Substitutions in a nanobody against a Romboutsia lituseburensis protein

The target is the putative Se/S carrier protein-like domain-containing protein from Romboutsia lituseburensis.

Target sequence: MNEMYIVSFNSTHHAIRSDKLFGEKNITCTTLPTPREITASCGISVRFLEKDIEIVKEILSSNNIEYKGIYNIKKLADGKKEVSQIG

Starting nanobody, numbered sequentially along the chain: QVQLVESGGGLVQPRGSLRLSCAASGFTITSALLSWYRQAPGKEREMVSTISIAFNETNYSDSVKGRFTISRDNAKNTVYLHMNSLKPEDTAVYYCNAYTRAINPWGQGTQVTVSS

Backbone model:
């Protein structure tokens, strides 16, 4: 099943800060443009692995990092995407 | 040694077109998140478009969606912003930015002026 986990940000600064902090904690992640299914405006998100959901949430909370939301994005069989907010 | 150089700005009539170029040196664009920003006088710098080559993903602000296209030429290590149907509201200095964990360079900017 094609799935992606991302955290989306309202600020490029917070996205970059988070990517660097996740890297310092040895979390496998990468930056990408925020998927248009989540927001109409241009933004930056960080993709991470399913196994790291809880640690990502903890890092964001403990460092008071402002973010838009944490999402699961699934690519369905008909080519459509299903977006679920998980934090 | 890490550098981004924008070019292609200028004076253009409304409904005209312009293509901006952002040539990168000192790093490979395929490993970076590339963005175009713009800043009009007295306004905050705003993101216009972003591309991740690794994910083959792009995004555009609502104000430019359908009129601007971000693209790249990996062999030339260059990112482009093709701007169509230009409006006076698009008048700004346009900046190229790249992000990796190691570097976050900005270009010097290129002025785009759309006559009113």
């Amino acid at each position: 099943m094609n799935e992606m986990y991302i955290v989306s940000f309202n600020s490029t600064h917070h996205a970059i800060r988070s990517d660097k902090l996740f890297g310092e904690k040895n979390i496998t992640c990468t930056t990408l443009p925020t998927p248009r299914e989540i927001t109409a405006s241009c933004g930056i998100s960080v993709r991470f692995l399913e196994k790291d959901i809880e640690i990502v949430k903890e890092i964001l909370s403990s460092n008071n990092i402002e973010y838009k939301g944490i999402y699961n994005i699934k690519k369905l069989a008909d080519g459509k995407k299903e977006v679920s907010q998980i934090g | 040694q890490v550098q981004l150089v924008e070019s292609g700005g200028g004076l253009v009539q409304p409904r005209g077109s312009l293509r901006l170029s952002c040539a990168a040196s000192g790093f490979t664009i395929t490993s970076a998140l590339l963005s175009w920003y713009r800043q009009a006088p007295g306004k905050e710098r705003e993101m216009v478009s972003t591309i991740s080559i690794a994910f083959n993903e792009t995004n555009y602000s609502d104000s430019v969606k359908g009129r601007f296209t971000i693209s790249r030429d990996n062999a030339k290590n260059t990112v482009y912003l093709h701007m169509n149907s230009l409006k006076p509201e698009d008048t700004a200095v346009y900046y190229c930015n790249a992000y990796t964990r190691a570097i976050n360079p900005w270009g010097q900017g290129t002025q785009v002026t759309v006559s009113s």

All structures and effects described here are computed by a prediction model, and real binding may differ.

The first step combines L33S in CDR1 with Y99F in CDR3, and in this model the binder appears far worse at binding. In the starting design, our baseline, L33 rests against target L32, P33 and I44. Y99 touches target I16, D19 and T31 and hydrogen bonds to D19. Serine gives up hydrophobic surface and phenylalanine lacks the hydroxyl, so either could be responsible. The model cannot place this variant reliably.

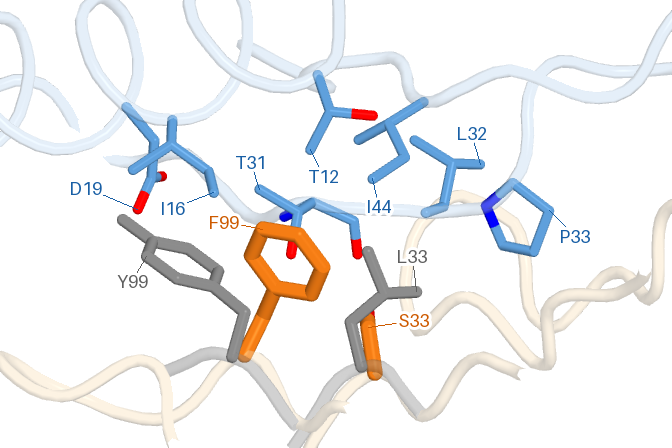
L33S and Y99F laid onto the baseline pose near target D19, L32 and I44, with old side chains gray, new ones orange and target residues blue. Dashes in these pictures mark polar contacts in a single prediction; the discussion ignores those that don't recur across predictions.

With F55Y in CDR2, the binder is predicted to roughly match the baseline. Both rings lie against target T30, L32 and R47, and tyrosine adds a hydrogen bond to T30. Such a bond may only replace one with water. F55 stays.

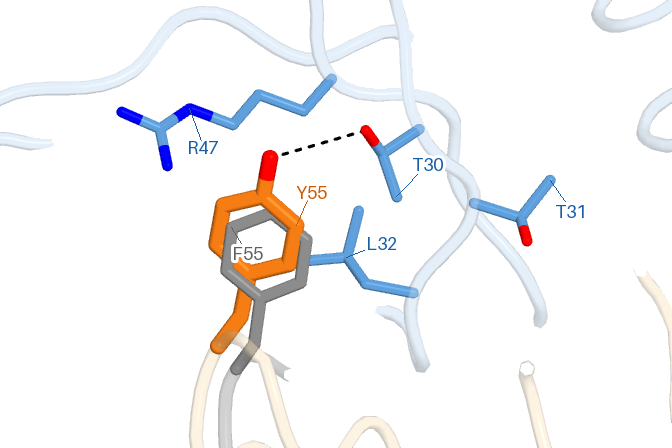
F55Y beside target T30, L32 and R47.

Swapping in T50W, also in CDR2, is expected to leave a much weaker binder. The small threonine sits against target P33, whereas the tryptophan variant has no dependable bound structure. There is probably too little room for so large a ring.

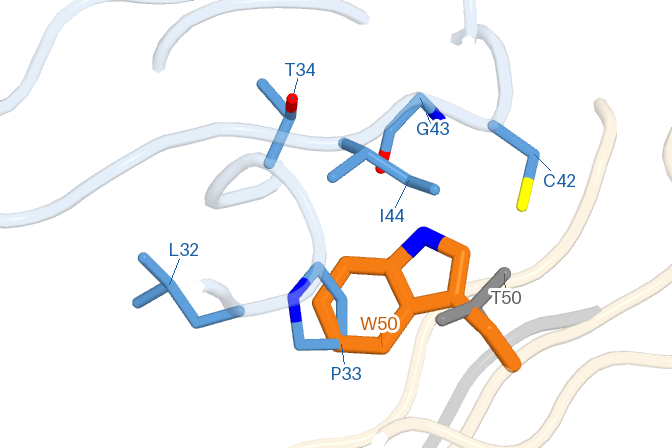
T50W laid onto the baseline pose near target P33, C42 and I44.

Carrying T50D and the CDR3 substitution R101K, the binder is probably far weaker than the baseline. R101 forms a salt bridge with target D19 and hydrogen bonds to the backbone of D19 and C29. Lysine keeps the charge but offers fewer hydrogen-bonding options, while aspartate would put a charge against nonpolar target P33. No clear binding mode emerges, and the two effects cannot be separated.

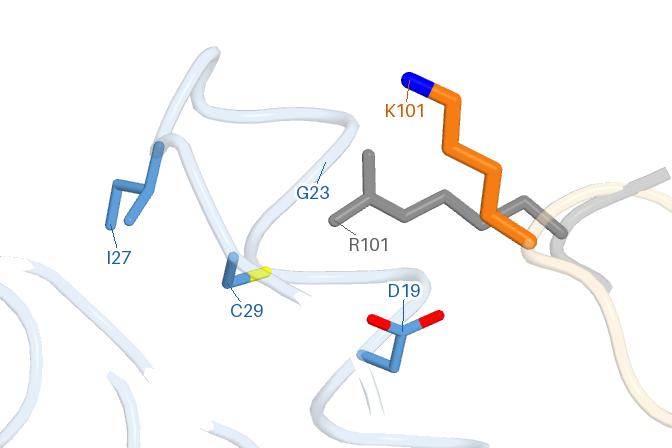
R101K laid onto the baseline pose near target D19 and C29.

Relative to the baseline, L33D with Y99I makes a much poorer binder in the prediction. Aspartate would bring charge into the target's hydrophobic L32, P33 and I44 patch, and isoleucine cannot replace tyrosine's hydrogen bond to target D19. The placement of the binder becomes uncertain.

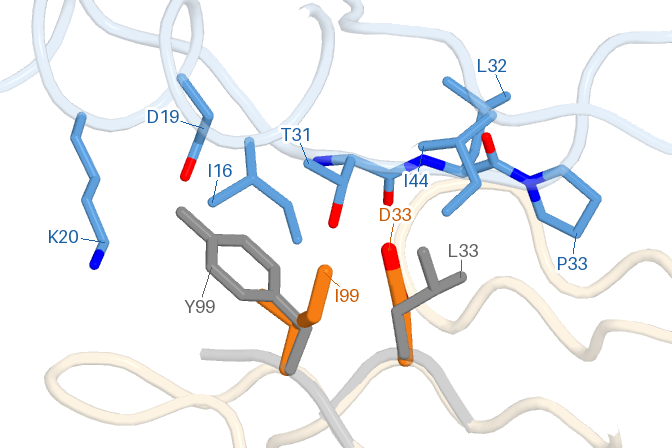
L33D and Y99I laid onto the baseline pose near target D19, L32 and I44.

For the binder carrying Y99E and R101S, predicted association is strongly disfavored. Both original residues engage target D19. The pair removes a positive partner for that aspartate and adds a negative neighbor, which may explain why the model finds no convincing complex.

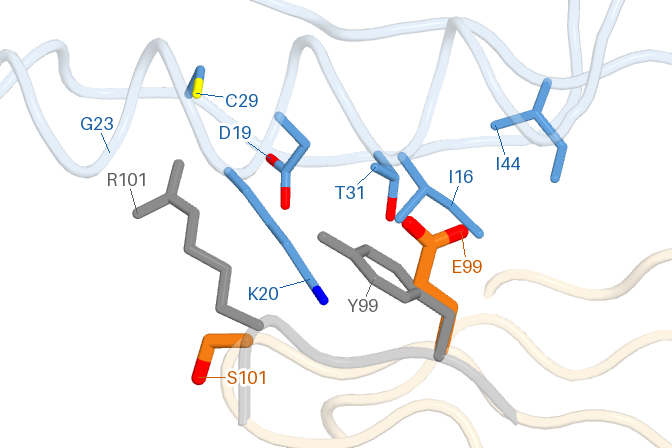
Y99E and R101S laid onto the baseline pose near target I16, D19 and C29.

In this model, Y99I alone appears to make binding far worse. The binder's position is again unresolved, suggesting that an aliphatic side chain cannot stand in for tyrosine's ring and hydroxyl at the target helix bearing I16 and D19. Because Y99I is enough for a large loss, its earlier pairing tells us little about L33D.

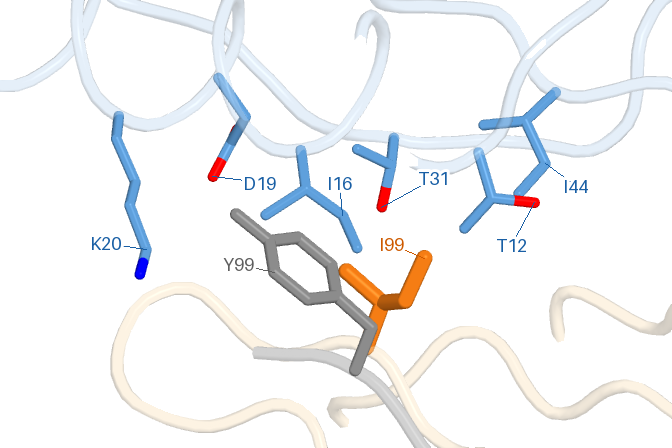
Y99I beside target I16, D19 and T31.

With R101Y in place, the binder is predicted to fall far below the baseline. Tyrosine can donate a hydrogen bond but cannot form arginine's salt bridge with target D19. No trustworthy arrangement is found, consistent with that arginine serving as an anchor.

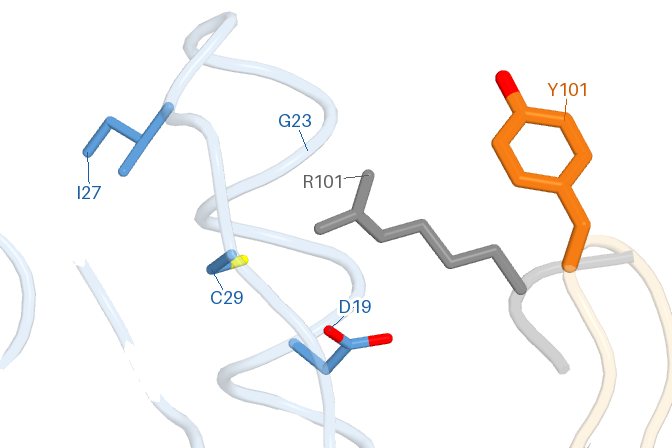
R101Y laid onto the baseline pose near target D19, I27 and C29.

Swapping in N59I in CDR2 is expected to weaken binding. Asparagine hydrogen bonds to the backbone of target T34 and touches C42, while isoleucine trades both for contact with P33. Elsewhere, binder F55 reaches target M4, and binder E57 meets target P35 but approaches the like-charged E37. The lost bond and this repulsion plausibly outweigh the added contacts.

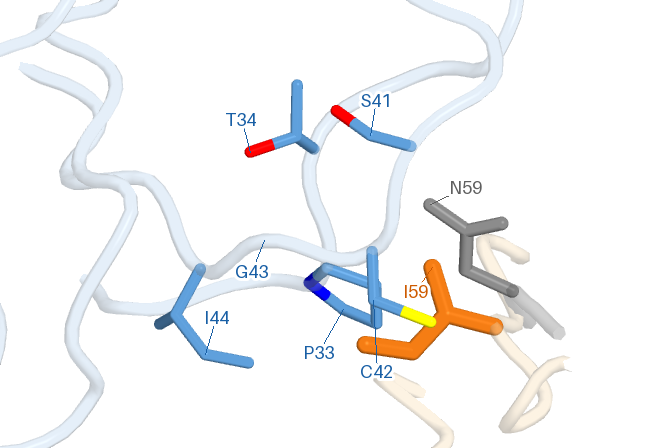
N59I beside target P33, T34 and C42.

Carrying S52G in CDR2, the binder is probably stronger than the baseline. Serine lies against target L32 and P33, whereas glycine only grazes P33, and binder F55 loses its contacts with target T30, L32 and R47. The contacts do not explain the gain, though glycine may let the loop adopt a more comfortable shape. S52G joins the baseline.

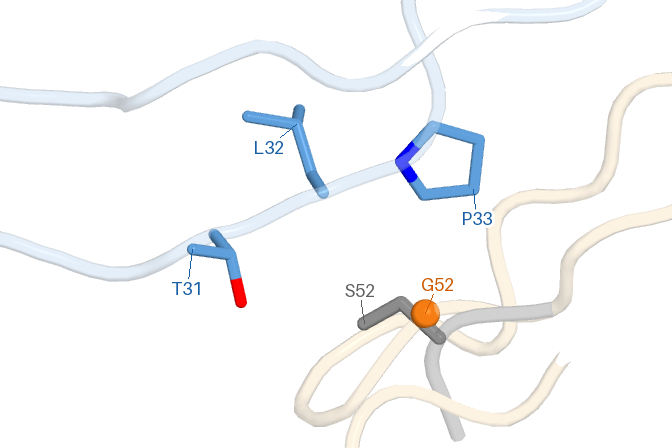
S52G beside target T31, L32 and P33.

Against this new baseline, R101I makes a far poorer binder in the prediction. Arginine still holds target D19 through a salt bridge and a backbone hydrogen bond. Isoleucine can supply neither, and the model no longer settles on a bound position.

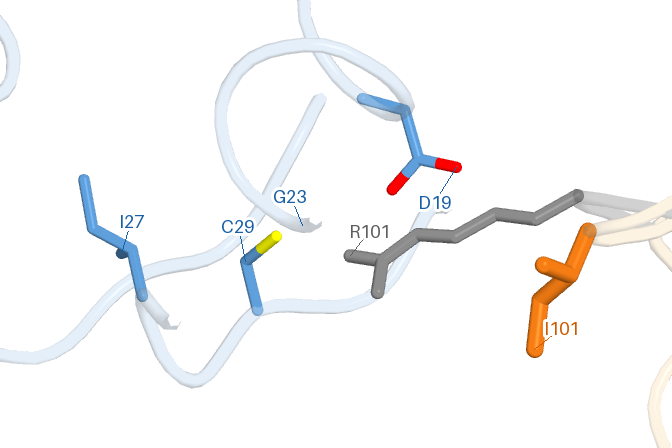
R101I laid onto the baseline pose near target D19, G23 and C29.

For the binder carrying T58H in CDR2 together with R101G, computed association is heavily disfavored. T58 only brushes target P33, while glycine removes the whole side chain that grips target D19. The variant cannot be placed with confidence. Earlier steps make R101G the likelier cause, but T58H is not tested alone.

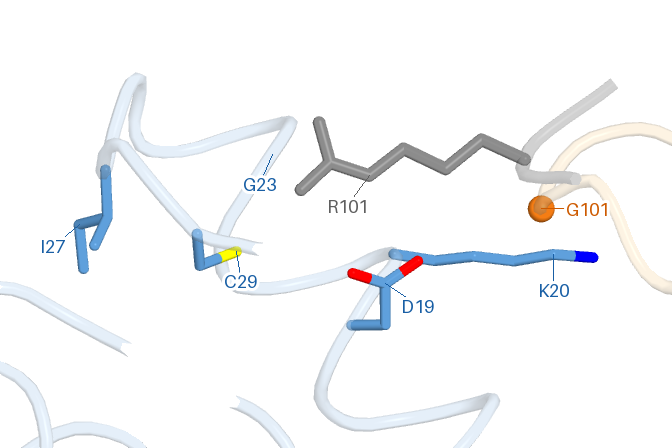
R101G laid onto the baseline pose near target D19, K20 and C29.

In this model, L33P with Y99L appears to leave binding much worse. L33 now contacts target T31 as well as L32, P33 and I44. Proline would shorten that reach and constrain the backbone, while leucine at 99 cannot hydrogen bond to target D19. Either could account for the poorly defined complex.

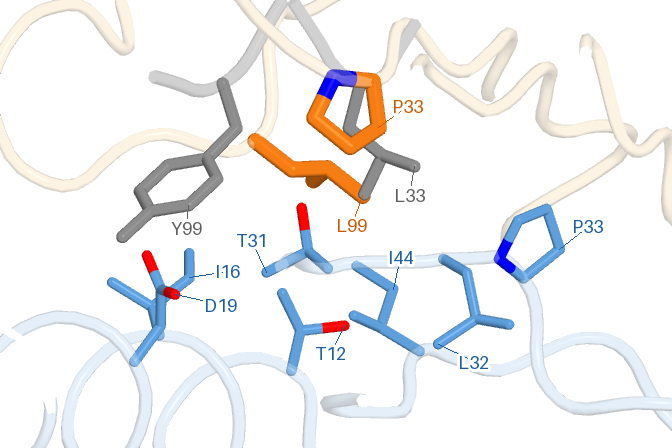
L33P and Y99L laid onto the baseline pose near target D19, T31 and L32.

With L33I and the CDR2 substitution A54E, the binder is predicted to outbind the baseline. Isoleucine keeps hydrophobic contact with target T31, L32 and I44 but gives up P33. Alanine has no consistent partner, whereas glutamate forms a salt bridge with target R47. Binder Y99 also gains contact with target K20. The new charge pair is an appealing explanation, but neither substitution is isolated. Both enter the baseline.

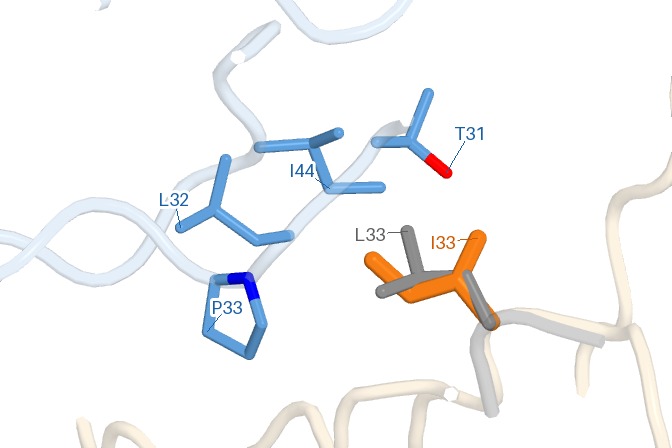
L33I beside target T31, L32, P33 and I44.

Swapping in S35T, in CDR1, along with T50I is expected to leave a weaker binder. Position 35 loses its faint contact with target I44, while I50 reaches beyond target P33 to C42 and I44. Binder M47 and N59 lose their contacts with target I44 and C42, respectively, so the larger side chain may simply displace its neighbors. New hydrogen bonds, from the binder's T58 backbone to target R36 and from binder K65 to the target's A40 backbone, evidently do not compensate.

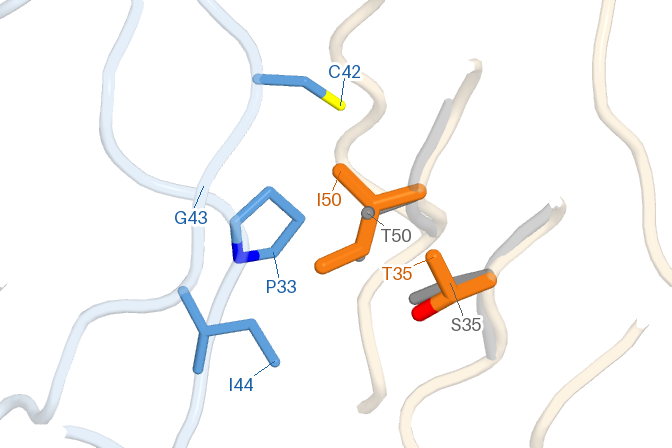
S35T and T50I beside target P33, C42 and I44.

Carrying I33F and N59Y, the binder is probably much weaker than the baseline. Both put rings where smaller residues already fit, I33 against target T31, L32 and I44, and N59 at the target's T34 backbone. Crowding or loss of asparagine's hydrogen bond could explain why no reliable placement is found.

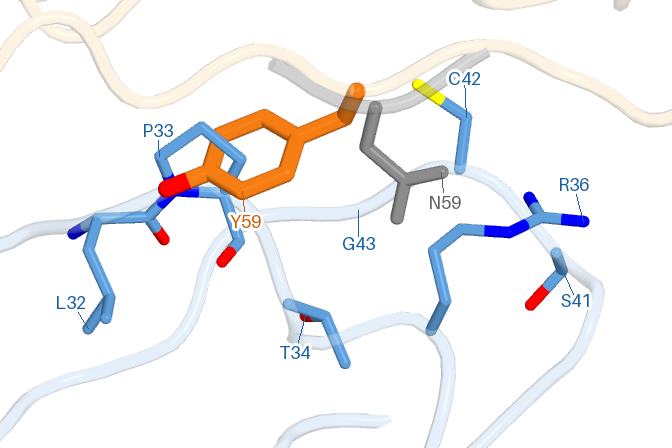
N59Y laid onto the baseline pose near target P33, T34 and C42.

Relative to the baseline, S35F makes a far poorer binder in the prediction. Phenylalanine turns serine's glancing contact with target I44 into a full one, but binder I33 loses I44 and binder M47 loses target G43. The ring seems to wedge the neighboring surfaces apart.

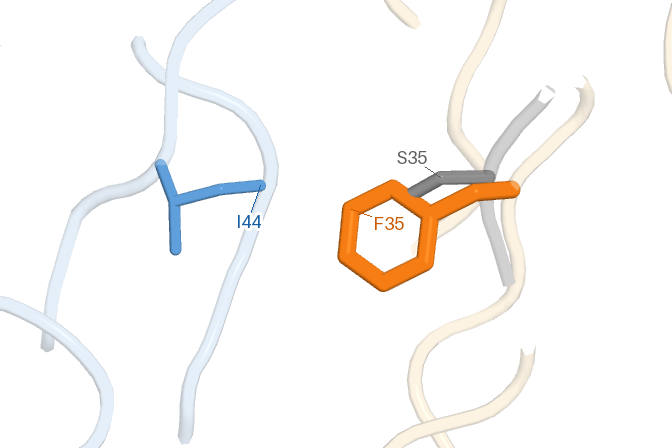
S35F beside target I44.

The best design overall carries L33I, S52G and A54E. It is predicted to bind far better than the starting design, with moderate confidence in the modelled interface.

Final sequence: QVQLVESGGGLVQPRGSLRLSCAASGFTITSAILSWYRQAPGKEREMVSTIGIEFNETNYSDSVKGRFTISRDNAKNTVYLHMNSLKPEDTAVYYCNAYTRAINPWGQGTQVTVSS

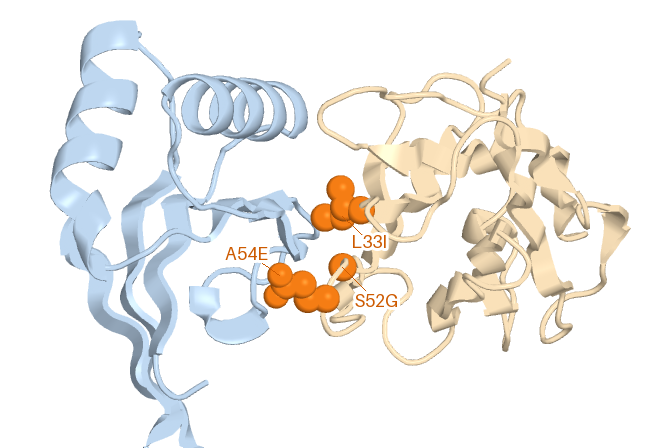
The whole final complex, with the target pale blue, the binder pale orange and side chains that differ from the start as orange spheres.

For this target, the predictions favor keeping binder Y99 and R101 at the helix around target D19, one offering a ring and hydroxyl, the other a positive charge and hydrogen bonds. Every variant replacing either is predicted to bind far worse. At the target's hydrophobic L32, P33 and I44 patch, they favor a medium aliphatic residue at binder position 33, supported by framework M47, with small residues at 35 and 50 and glycine at 52. They also favor N59 for its hydrogen bond to the target's T34 backbone, and glutamate at 54 opposite target R47, although that gain is seen only together with L33I. Position 55 accepts phenylalanine or tyrosine in the starting design. The main things to avoid are extra bulk at 35 and 50, loss of the polar partners of target D19 and T34, and probably charge against the hydrophobic patch.